The target is a DUF2294 domain-containing protein from Bacillales.

Target sequence: MDIIENQTETKKLLAHLYNDISIDLFGGGTTLLKVSFLESESLITMQARHKKAPRSNALEEAAPELKQQVDFRLSQLYKQRMKQRLEEDFHWEIESLFRDYDGPTQTAFTNIKLR

Starting antibody Fv, with VH and VL each numbered sequentially: VH: EVQLVESGGGLVQPGGSLRLSCAASGFTVRTSIMNWVRQAPGKGLEWVGEILRLLGELTTHYAESVKGRFTISRDDSKNSLYLQMNSLKTEDTAVYYCARIRKRLFGFPSHRNEDDPWGQGTTVTVSS VL: DIVMTQTPLSLSVTPGQPASISCKSSQSLVNSDGYNLLNWVLQKPGQSPQRLIYEASNRASGVPDRFSGSGSGTDFTLKISRVEAEDVGVYYCMQDYSLITFGQGTKLEIK

Co-folded model of the target and the binder:
Amino acid sequence: MDIIENQTETKKLLAHLYNDISIDLFGGGTTLLKVSFLESESLITMQARHKKAPRSNALEEAAPELKQQVDFRLSQLYKQRMKQRLEEDFHWEIESLFRDYDGPTQTAFTNIKLR
Amino acid sequence: EVQLVESGGGLVQPGGSLRLSCAASGFTVRTSIMNWVRQAPGKGLEWVGEILRLLGELTTHYAESVKGRFTISRDDSKNSLYLQMNSLKTEDTAVYYCARIRKRLFGFPSHRNEDDPWGQGTTVTVSS
Amino acid sequence: DIVMTQTPLSLSVTPGQPASISCKSSQSLVNSDGYNLLNWVLQKPGQSPQRLIYEASNRASGVPDRFSGSGSGTDFTLKISRVEAEDVGVYYCMQDYSLITFGQGTKLEIK
């Protein structure tokens, strides 16, 4: 009970969860994460910076359409794992979950709408 | 249709044991906070215990009156909840309900558009 | 354990008249975000319990607006503006600030 009472502690737990999934999928964590709660909208936003791997630049030059497909698939995997963990560990009811990654700024946004 | 069905109640002597089952349909036990609540004849509701996954760990909590004697477990593959009752006392005589009871965790409630389903109950009688 | 005390334990009400039930907790039910973690539950005769009010004042889905909850901290009230025959049953306050505990129940009857 005590560890799950408030939004400030929840933001810390969400940041940890985000990094756990990042390590599992990419072998490394995020360099920056900001978590914001928009209570009146039942919306949670997460902003993180994900460094490009050196091979990502080479792939983008050599096969840009394949790079786009890889980025899309990784975002889908991230969304699936985040949704699963939020439902299992936080017991939240997820209406929708959106995620996109912007390669040039190395920034990901994850938006979670609760029911 | 969301439904909970308890079974396994019966007559047992003091000191005996009994195992209750609760089958869930229409929702997933794995992602739910599941509870046992009992009601002695002519009395009010008394919470017995809960089971939930909390931060990656399956966690149980019990009312002081049953701690050490009762164990809650679940089987996610069967979408089912169980209550193992040992060292039964006459004061354990009650109708036992399983229920999904949502509450505010991690800064948000998640029960705006859904009921808290309860089963119909199963009767446990502890008597000589 | 948090003790929940209801008054009255029994009510007999003429249809169309208001009803009021009080619930007091042995400690504050306000969490660190400022929410009052107090619920009202109705058990109609022969039925399983159903939640009416959560977080002291919010009606659960499908609950008529003649039901309202108020209060904060340790003192809470459930009001029914116009009692109907279908409202008979036992009303419990229930805290989920800590391990769940219920009040003793208030039996509502139609006179």
């Amino acid at each position: 009970m005590d560890i799950i009472e408030n939004q400030t502690e929840t933001k810390k737990l969400l940041a940890h969860l985000y990094n756990d999934i990042s390590i599992d999928l990419f072998g490394g964590g995020t360099t920056l994460l900001k978590v914001s709660f928009l209570e009146s909208e039942s919306l949670i936003t997460m902003q993180a910076r994900h460094k490009k791997a050196p091979r990502s630049n080479a792939l983008e030059e050599a096969a840009p359409e394949l790079k786009q497909q890889v980025d899309f698939r990784l975002s889908q995997l991230y969304k699936q794992r985040m949704k699963q963990r939020l439902e299992e560990d936080f017991h939240w009811e997820i209406e929708s979950l959106f995620r996109d990654y912007d390669g040039p700024t190395q920034t990901a946004f994850t938006n979670i709408k609760l029911r | 249709e969301v439904q909970l069905v308890e079974s396994g109640g019966g007559l047992v002597q003091p000191g005996g044991s009994l195992r209750l089952s609760c089958a869930a349909s229409g929702f997933t036990v794995r992602t739910s906070i599941m509870n046992w609540v009992r009601q002695a004849p002519g009395k009010g509701l008394e919470w017995v215990g809960e089971i939930l996954r909390l931060l990656g760990e399956l966690t149980t909590h019990y009312a002081e009156s049953v701690k050490g004697r009762f164990t809650i477990s679940r089987d996610d593959s069967k979408n089912s909840l169980y209550l193992q009752m040992n060292s039964l006392k006459t004061e354990d005589t009650a109708v036992y309900y399983c229920a999904r009871i949502r509450k505010r965790l991690f800064g948000f409630p998640s029960h705006r558009n859904e009921d808290d389903p309860w089963g119909q109950g199963t009767t446990v009688t502890v008597s000589s | 354990d948090i003790v929940m005390t209801q008054t009255p334990l029994s009510l007999s009400v003429t249809p169309g008249q208001p009803a009021s039930i009080s619930c007091k907790s042995s400690q504050s039910l306000v969490n660190s975000d400022g929410y009052n973690l107090l619920n009202w539950v109705l058990q109609k005769p022969g039925q399983s319990p159903q939640r009416l009010i959560y977080e002291a004042s919010n009606r659960a889905s499908g609950v008529p607006d003649r039901f309202s909850g108020s209060g904060s901290g340790t003192d809470f009230t459930l009001k029914i503006s116009r009692v109907e025959a279908e409202d008979v049953g036992v009303y419990y306050c229930m805290q989920d600030y800590s391990l769940i505990t219920f009040g003793q129940g208030t039996k509502l009857e139609i006179k």

Every structure and change in binding described here comes from prediction rather than measurement.

## Round 1

Does VH G56D + VL S32V confer improved recognition of the target?

Result: No, predicted recognition worsens greatly. Originally, the VH G56 backbone hydrogen-bonds to target D89, and VL S32 to target N6. The variant cannot be placed reliably, so its contacts are unknown. Aspartate may repel target D89, but either mutation could be responsible. The starting design remains the current lead.

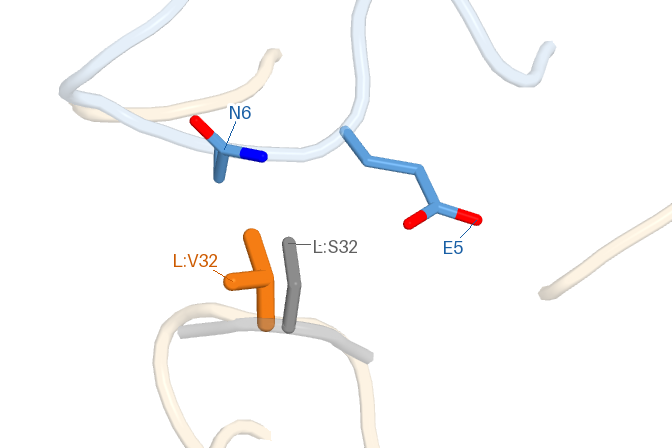
VL S32V overlaid on the earlier pose near target E5 and N6, with the old side chain gray, the new orange and target residues blue. Only one of the repeated predictions is pictured each time, with dashes for its possible hydrogen bonds; the text counts only contacts that most of the models share.

## Round 2

Does VH R102K + VH F106V reduce binding?

Result: Yes, predicted binding falls sharply, and both are discarded. VH R102 has no steady contact, whereas VH F106 nestles among target I4, T10, L13, F90 and W92. No reliable pose emerges, though valine is plausibly too small for that largely hydrophobic pocket.

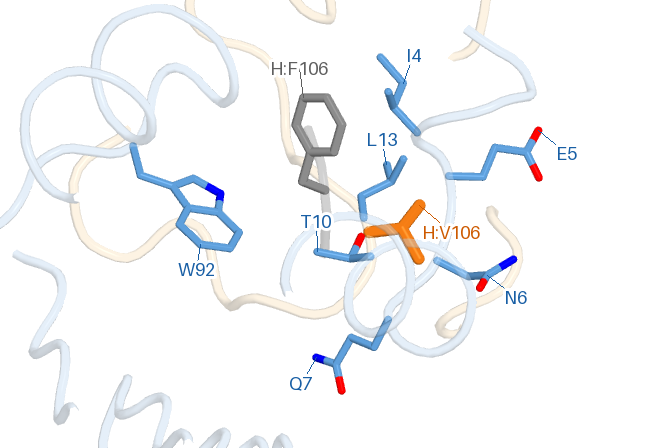
VH F106V overlaid on the earlier pose near target I4, T10, L13 and W92.

## Round 3

True or false: VH F108S + VL Y35E would boost affinity.

Result: False; predicted affinity stays about level, so neither is kept. VH F108 touches target F37, E39, I44, W92 and L114; serine retains only W92. VL Y35E replaces a hydrogen bond to target E39 with a like-charge encounter. VH P109 gains contact with target F37, E39 and I44, perhaps compensating.

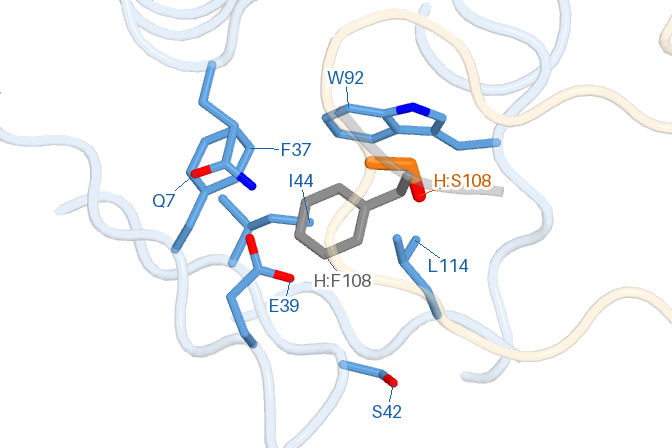
VH F108S near target F37, I44, W92 and L114.

## Round 4

Does VH E114G + VL S98P improve recognition?

Result: Yes, predicted recognition improves, and this becomes the current lead. Glycine removes a negative charge beside target E93, while VL position 98 only grazes target M1 before and after. VL Y97 also gains a hydrogen bond to target E5. Relieved repulsion is a likely explanation, although neither mutation is tested alone.

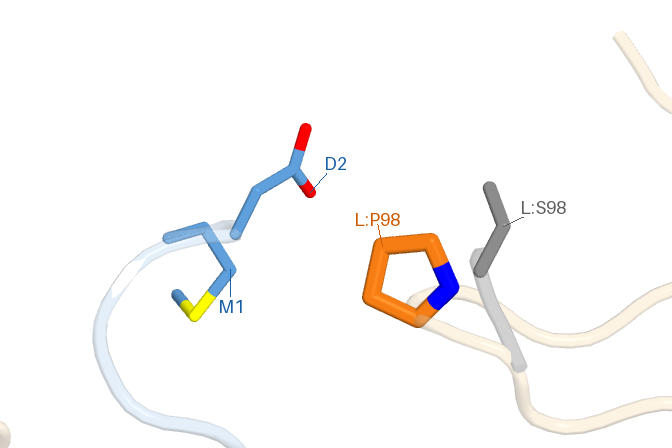
VL S98P near target M1 and D2.

## Round 5

Does VH T31N + VH G56N reduce binding?

Result: No, predicted binding holds. VH N31 keeps the backbone hydrogen bond to target H91 but loses packing against E88. VH N56 merely brushes target R85 and D89, without glycine's backbone bond. Those lost contacts seem dispensable, but the current lead is unchanged.

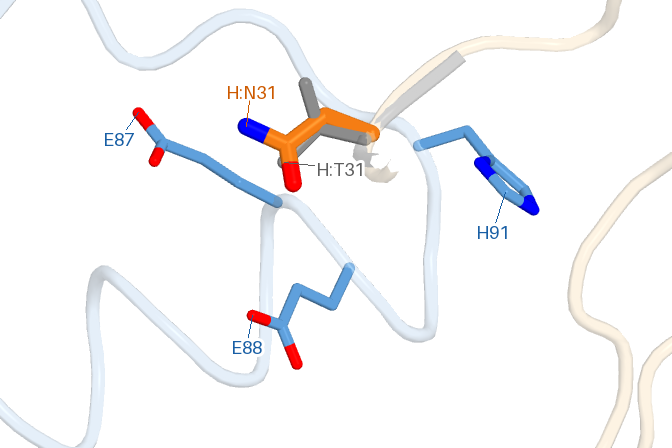
VH T31N near target E87, E88 and H91.

## Round 6

True or false: VH R53K + VL Y35H would raise affinity.

Result: False; computed affinity is about the same, and neither is adopted. Lysine gives up arginine's salt bridge to target E88 but retains the backbone bond to H91. Histidine, like tyrosine, hydrogen-bonds to target E39. Preserving those bonds may explain the tolerance.

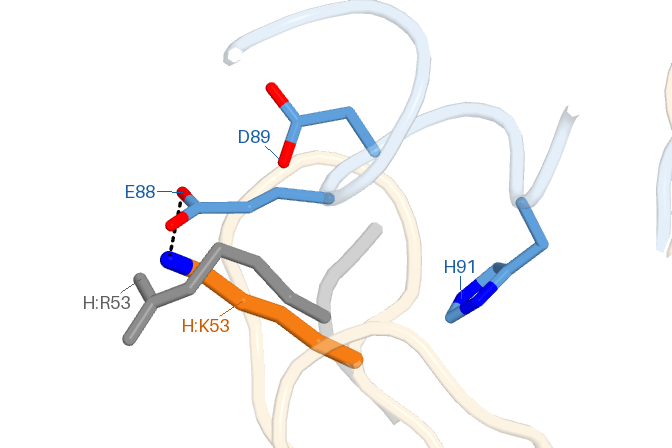
VH R53K near target E88, D89 and H91.

## Round 7

Does VH F108I confer better recognition?

Result: Yes, modelled recognition improves, and the mutation joins the current lead. Isoleucine keeps phenylalanine's hydrophobic partners, target F37, I44, W92 and L114, while here shedding the polar E39 and S42. VH R112 now rests against target S42 and L114, suggesting that a compact hydrophobic side chain helps the surrounding loop settle.

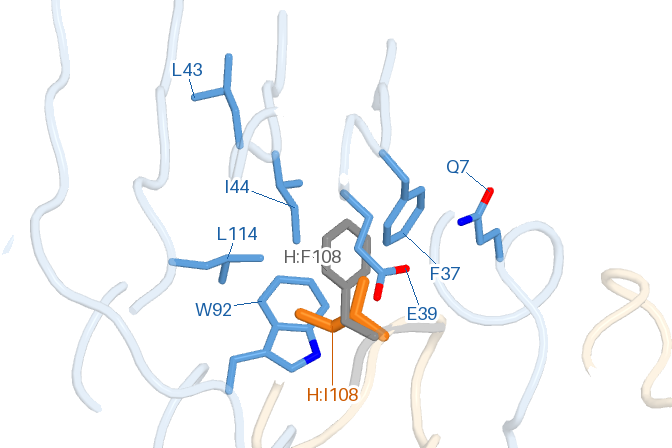
VH F108I near target F37, I44, W92 and L114.

## Round 8

Does VL N31H + VL D33N weaken binding?

Result: Yes, predicted binding drops steeply, and both are rejected. Histidine trades packing against target E5 for a hydrogen bond. VL N33 bonds to the target E5 backbone, abandoning aspartate's contacts with N6 and Q7. The salt bridge from VH R104 to target E39 also disappears, so the damage may extend across loops.

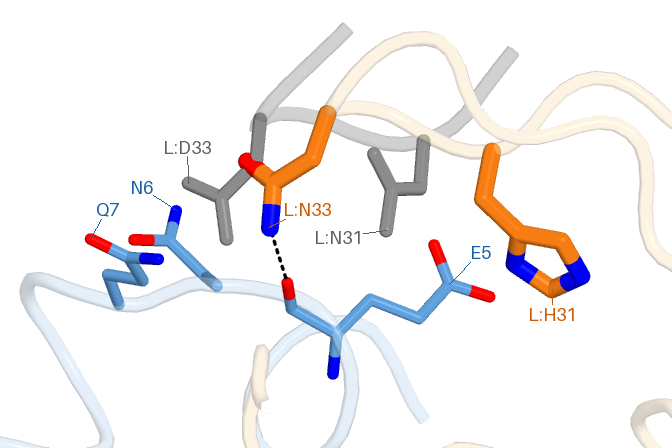
VL N31H + VL D33N near target E5, N6 and Q7.

## Round 9

True or false: VH L55N + VL P98L would boost affinity.

Result: False; predicted affinity goes down, so the current lead stands. There, VH L55 lies against target L13 and VL P98 against target I3. Neither replacement makes a steady contact, which points to lost hydrophobic packing at one or both sites.

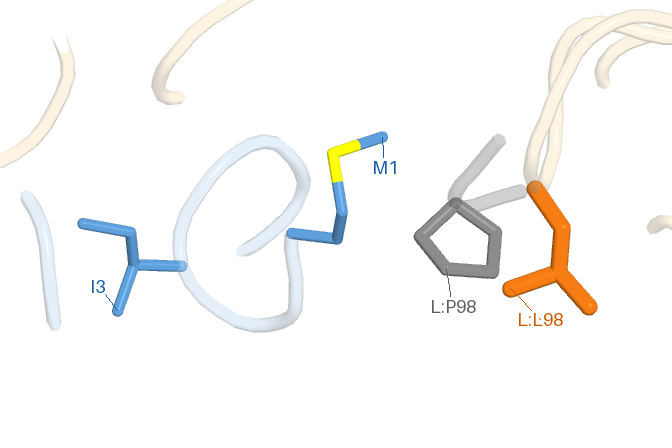
VL P98L near target M1 and I3.

## Round 10

Does VH R53K + VH I108F improve recognition?

Result: No, predicted recognition is far worse, and neither is kept. Lysine shifts a salt bridge from target D89 to E88. Phenylalanine again reaches target E39 and S42, while VH R112 loses its packing against target S42 and L114. This mirrors round 7, although lysine may contribute to the loss.

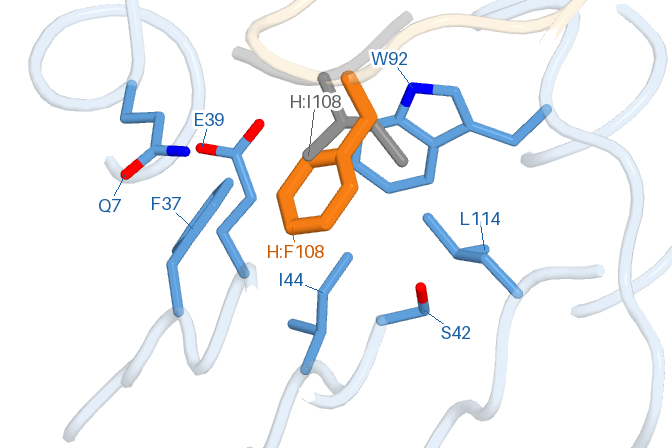
VH I108F near target F37, E39, S42 and L114.

## Round 11

Does VH L105I + VH R112E reduce binding?

Result: Yes, computed binding declines, and both are dropped. Isoleucine turns glancing contacts into packing against target H91 and a backbone bond to W92. Glutamate touches target R115 but forfeits arginine's hydrogen bonds to S42 and the R115 backbone, along with its packing against L114. Those losses may outweigh the gains.

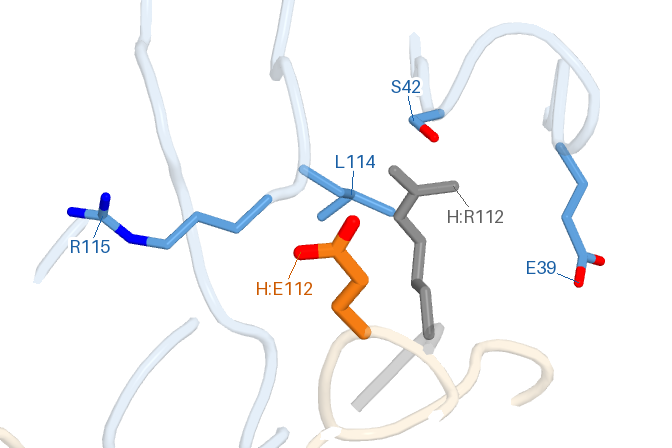
VH R112E near target S42, L114 and R115.

## Round 12

True or false: VH T31P + VH F106P would increase affinity.

Result: False; predicted affinity plunges, and the current lead stays. VH P31 loses target E88 but keeps its backbone bond to H91. VH P106 touches only target I4 and E5, and the pose shifts. Proline lacks both an aromatic ring and a backbone NH, which could explain the vacated pocket and the lost backbone bond to target I4.

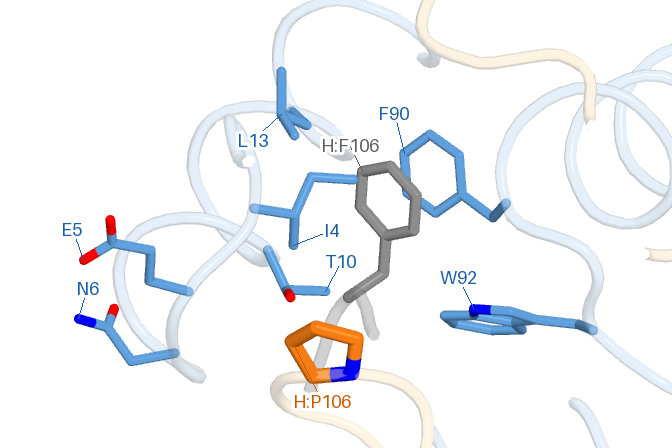
VH F106P near target I4, L13, F90 and W92.

## Round 13

Does VH I33Y + VH L52I confer improved recognition?

Result: Yes, predicted recognition improves, and both enter the current lead. Tyrosine leaves target H91 and only skims I3, while VH I52 maintains leucine's contact with target H91. These local contacts do not explain the gain. It may arise nearby, where VH L54 now meets target I3, VH L55 meets target F90, and VH H61 bonds to the target M1 backbone.

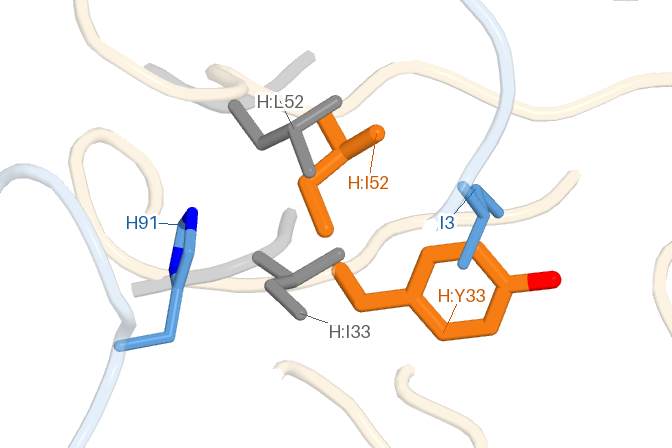
VH I33Y + VH L52I near target I3 and H91.

## Round 14

Does VH R112L + VL Y97I weaken binding?

Result: Yes, modelled binding is much weaker, and both are discarded. Leucine preserves packing against target S42 and L114 but cannot form arginine's side-chain hydrogen bonds. VL I97 hardly reaches target E5, where tyrosine rests. Together with round 11, this suggests that arginine's polar contacts matter, though neither round isolates them.

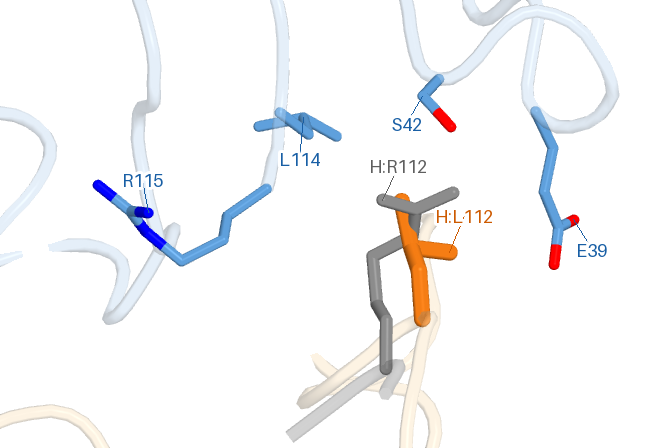
VH R112L near target S42, L114 and R115.

## Round 15

True or false: VH F106Y + VL N31Y would boost affinity.

Result: False; predicted affinity falls sharply, and neither is kept. VH Y106 retains the pocket contacts and adds packing against target T10 and W92, while VL Y31 loses asparagine's hydrogen bond to target E5. That loss, or the cost of burying a hydroxyl among hydrophobic residues, could be responsible.

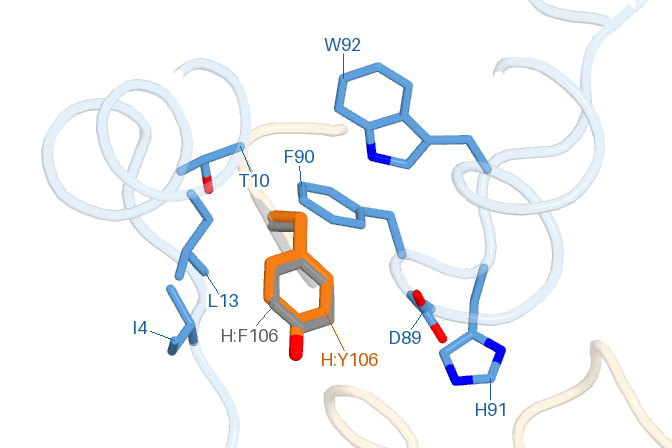
VH F106Y near target I4, T10, L13, F90 and W92.

## What the predictions favor

The best design comes from round 13 and carries VH I33Y + VH L52I + VH F108I + VH E114G + VL S98P. It is predicted to bind far better than the start.

Final sequence: VH: EVQLVESGGGLVQPGGSLRLSCAASGFTVRTSYMNWVRQAPGKGLEWVGEIIRLLGELTTHYAESVKGRFTISRDDSKNSLYLQMNSLKTEDTAVYYCARIRKRLFGIPSHRNGDDPWGQGTTVTVSS VL: DIVMTQTPLSLSVTPGQPASISCKSSQSLVNSDGYNLLNWVLQKPGQSPQRLIYEASNRASGVPDRFSGSGSGTDFTLKISRVEAEDVGVYYCMQDYPLITFGQGTKLEIK

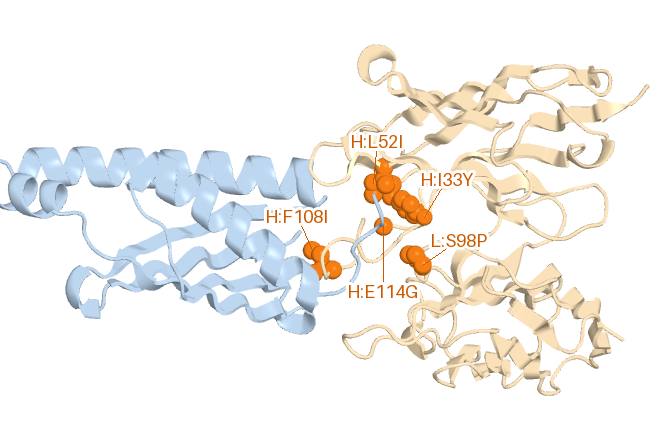
The final complex, with the target pale blue, the binder pale orange and side chains that differ from the start as orange spheres.

The predictions favor two hydrophobic anchors in CDR-H3. One is phenylalanine at VH 106, against target I4, L13 and F90, with its backbone bonded to I4. The other is isoleucine rather than phenylalanine at VH 108, against target F37, I44, W92 and L114. Only this second preference is isolated by a single mutation; the others are inferred from pairs.

Around these anchors, they favor leucine at VH 55 beside target L13, an aliphatic side chain at VH 52 against target H91, and arginine at VH 112 to hydrogen-bond with target S42 and R115. The small polar VL N31 and VL D33 suit target E5 through Q7.

They disfavor acidic residues at VH 56 and VH 114, near target D89 and E93, as well as replacing VH F106 or trading the surrounding hydrogen-bonding residues for hydrophobic bulk.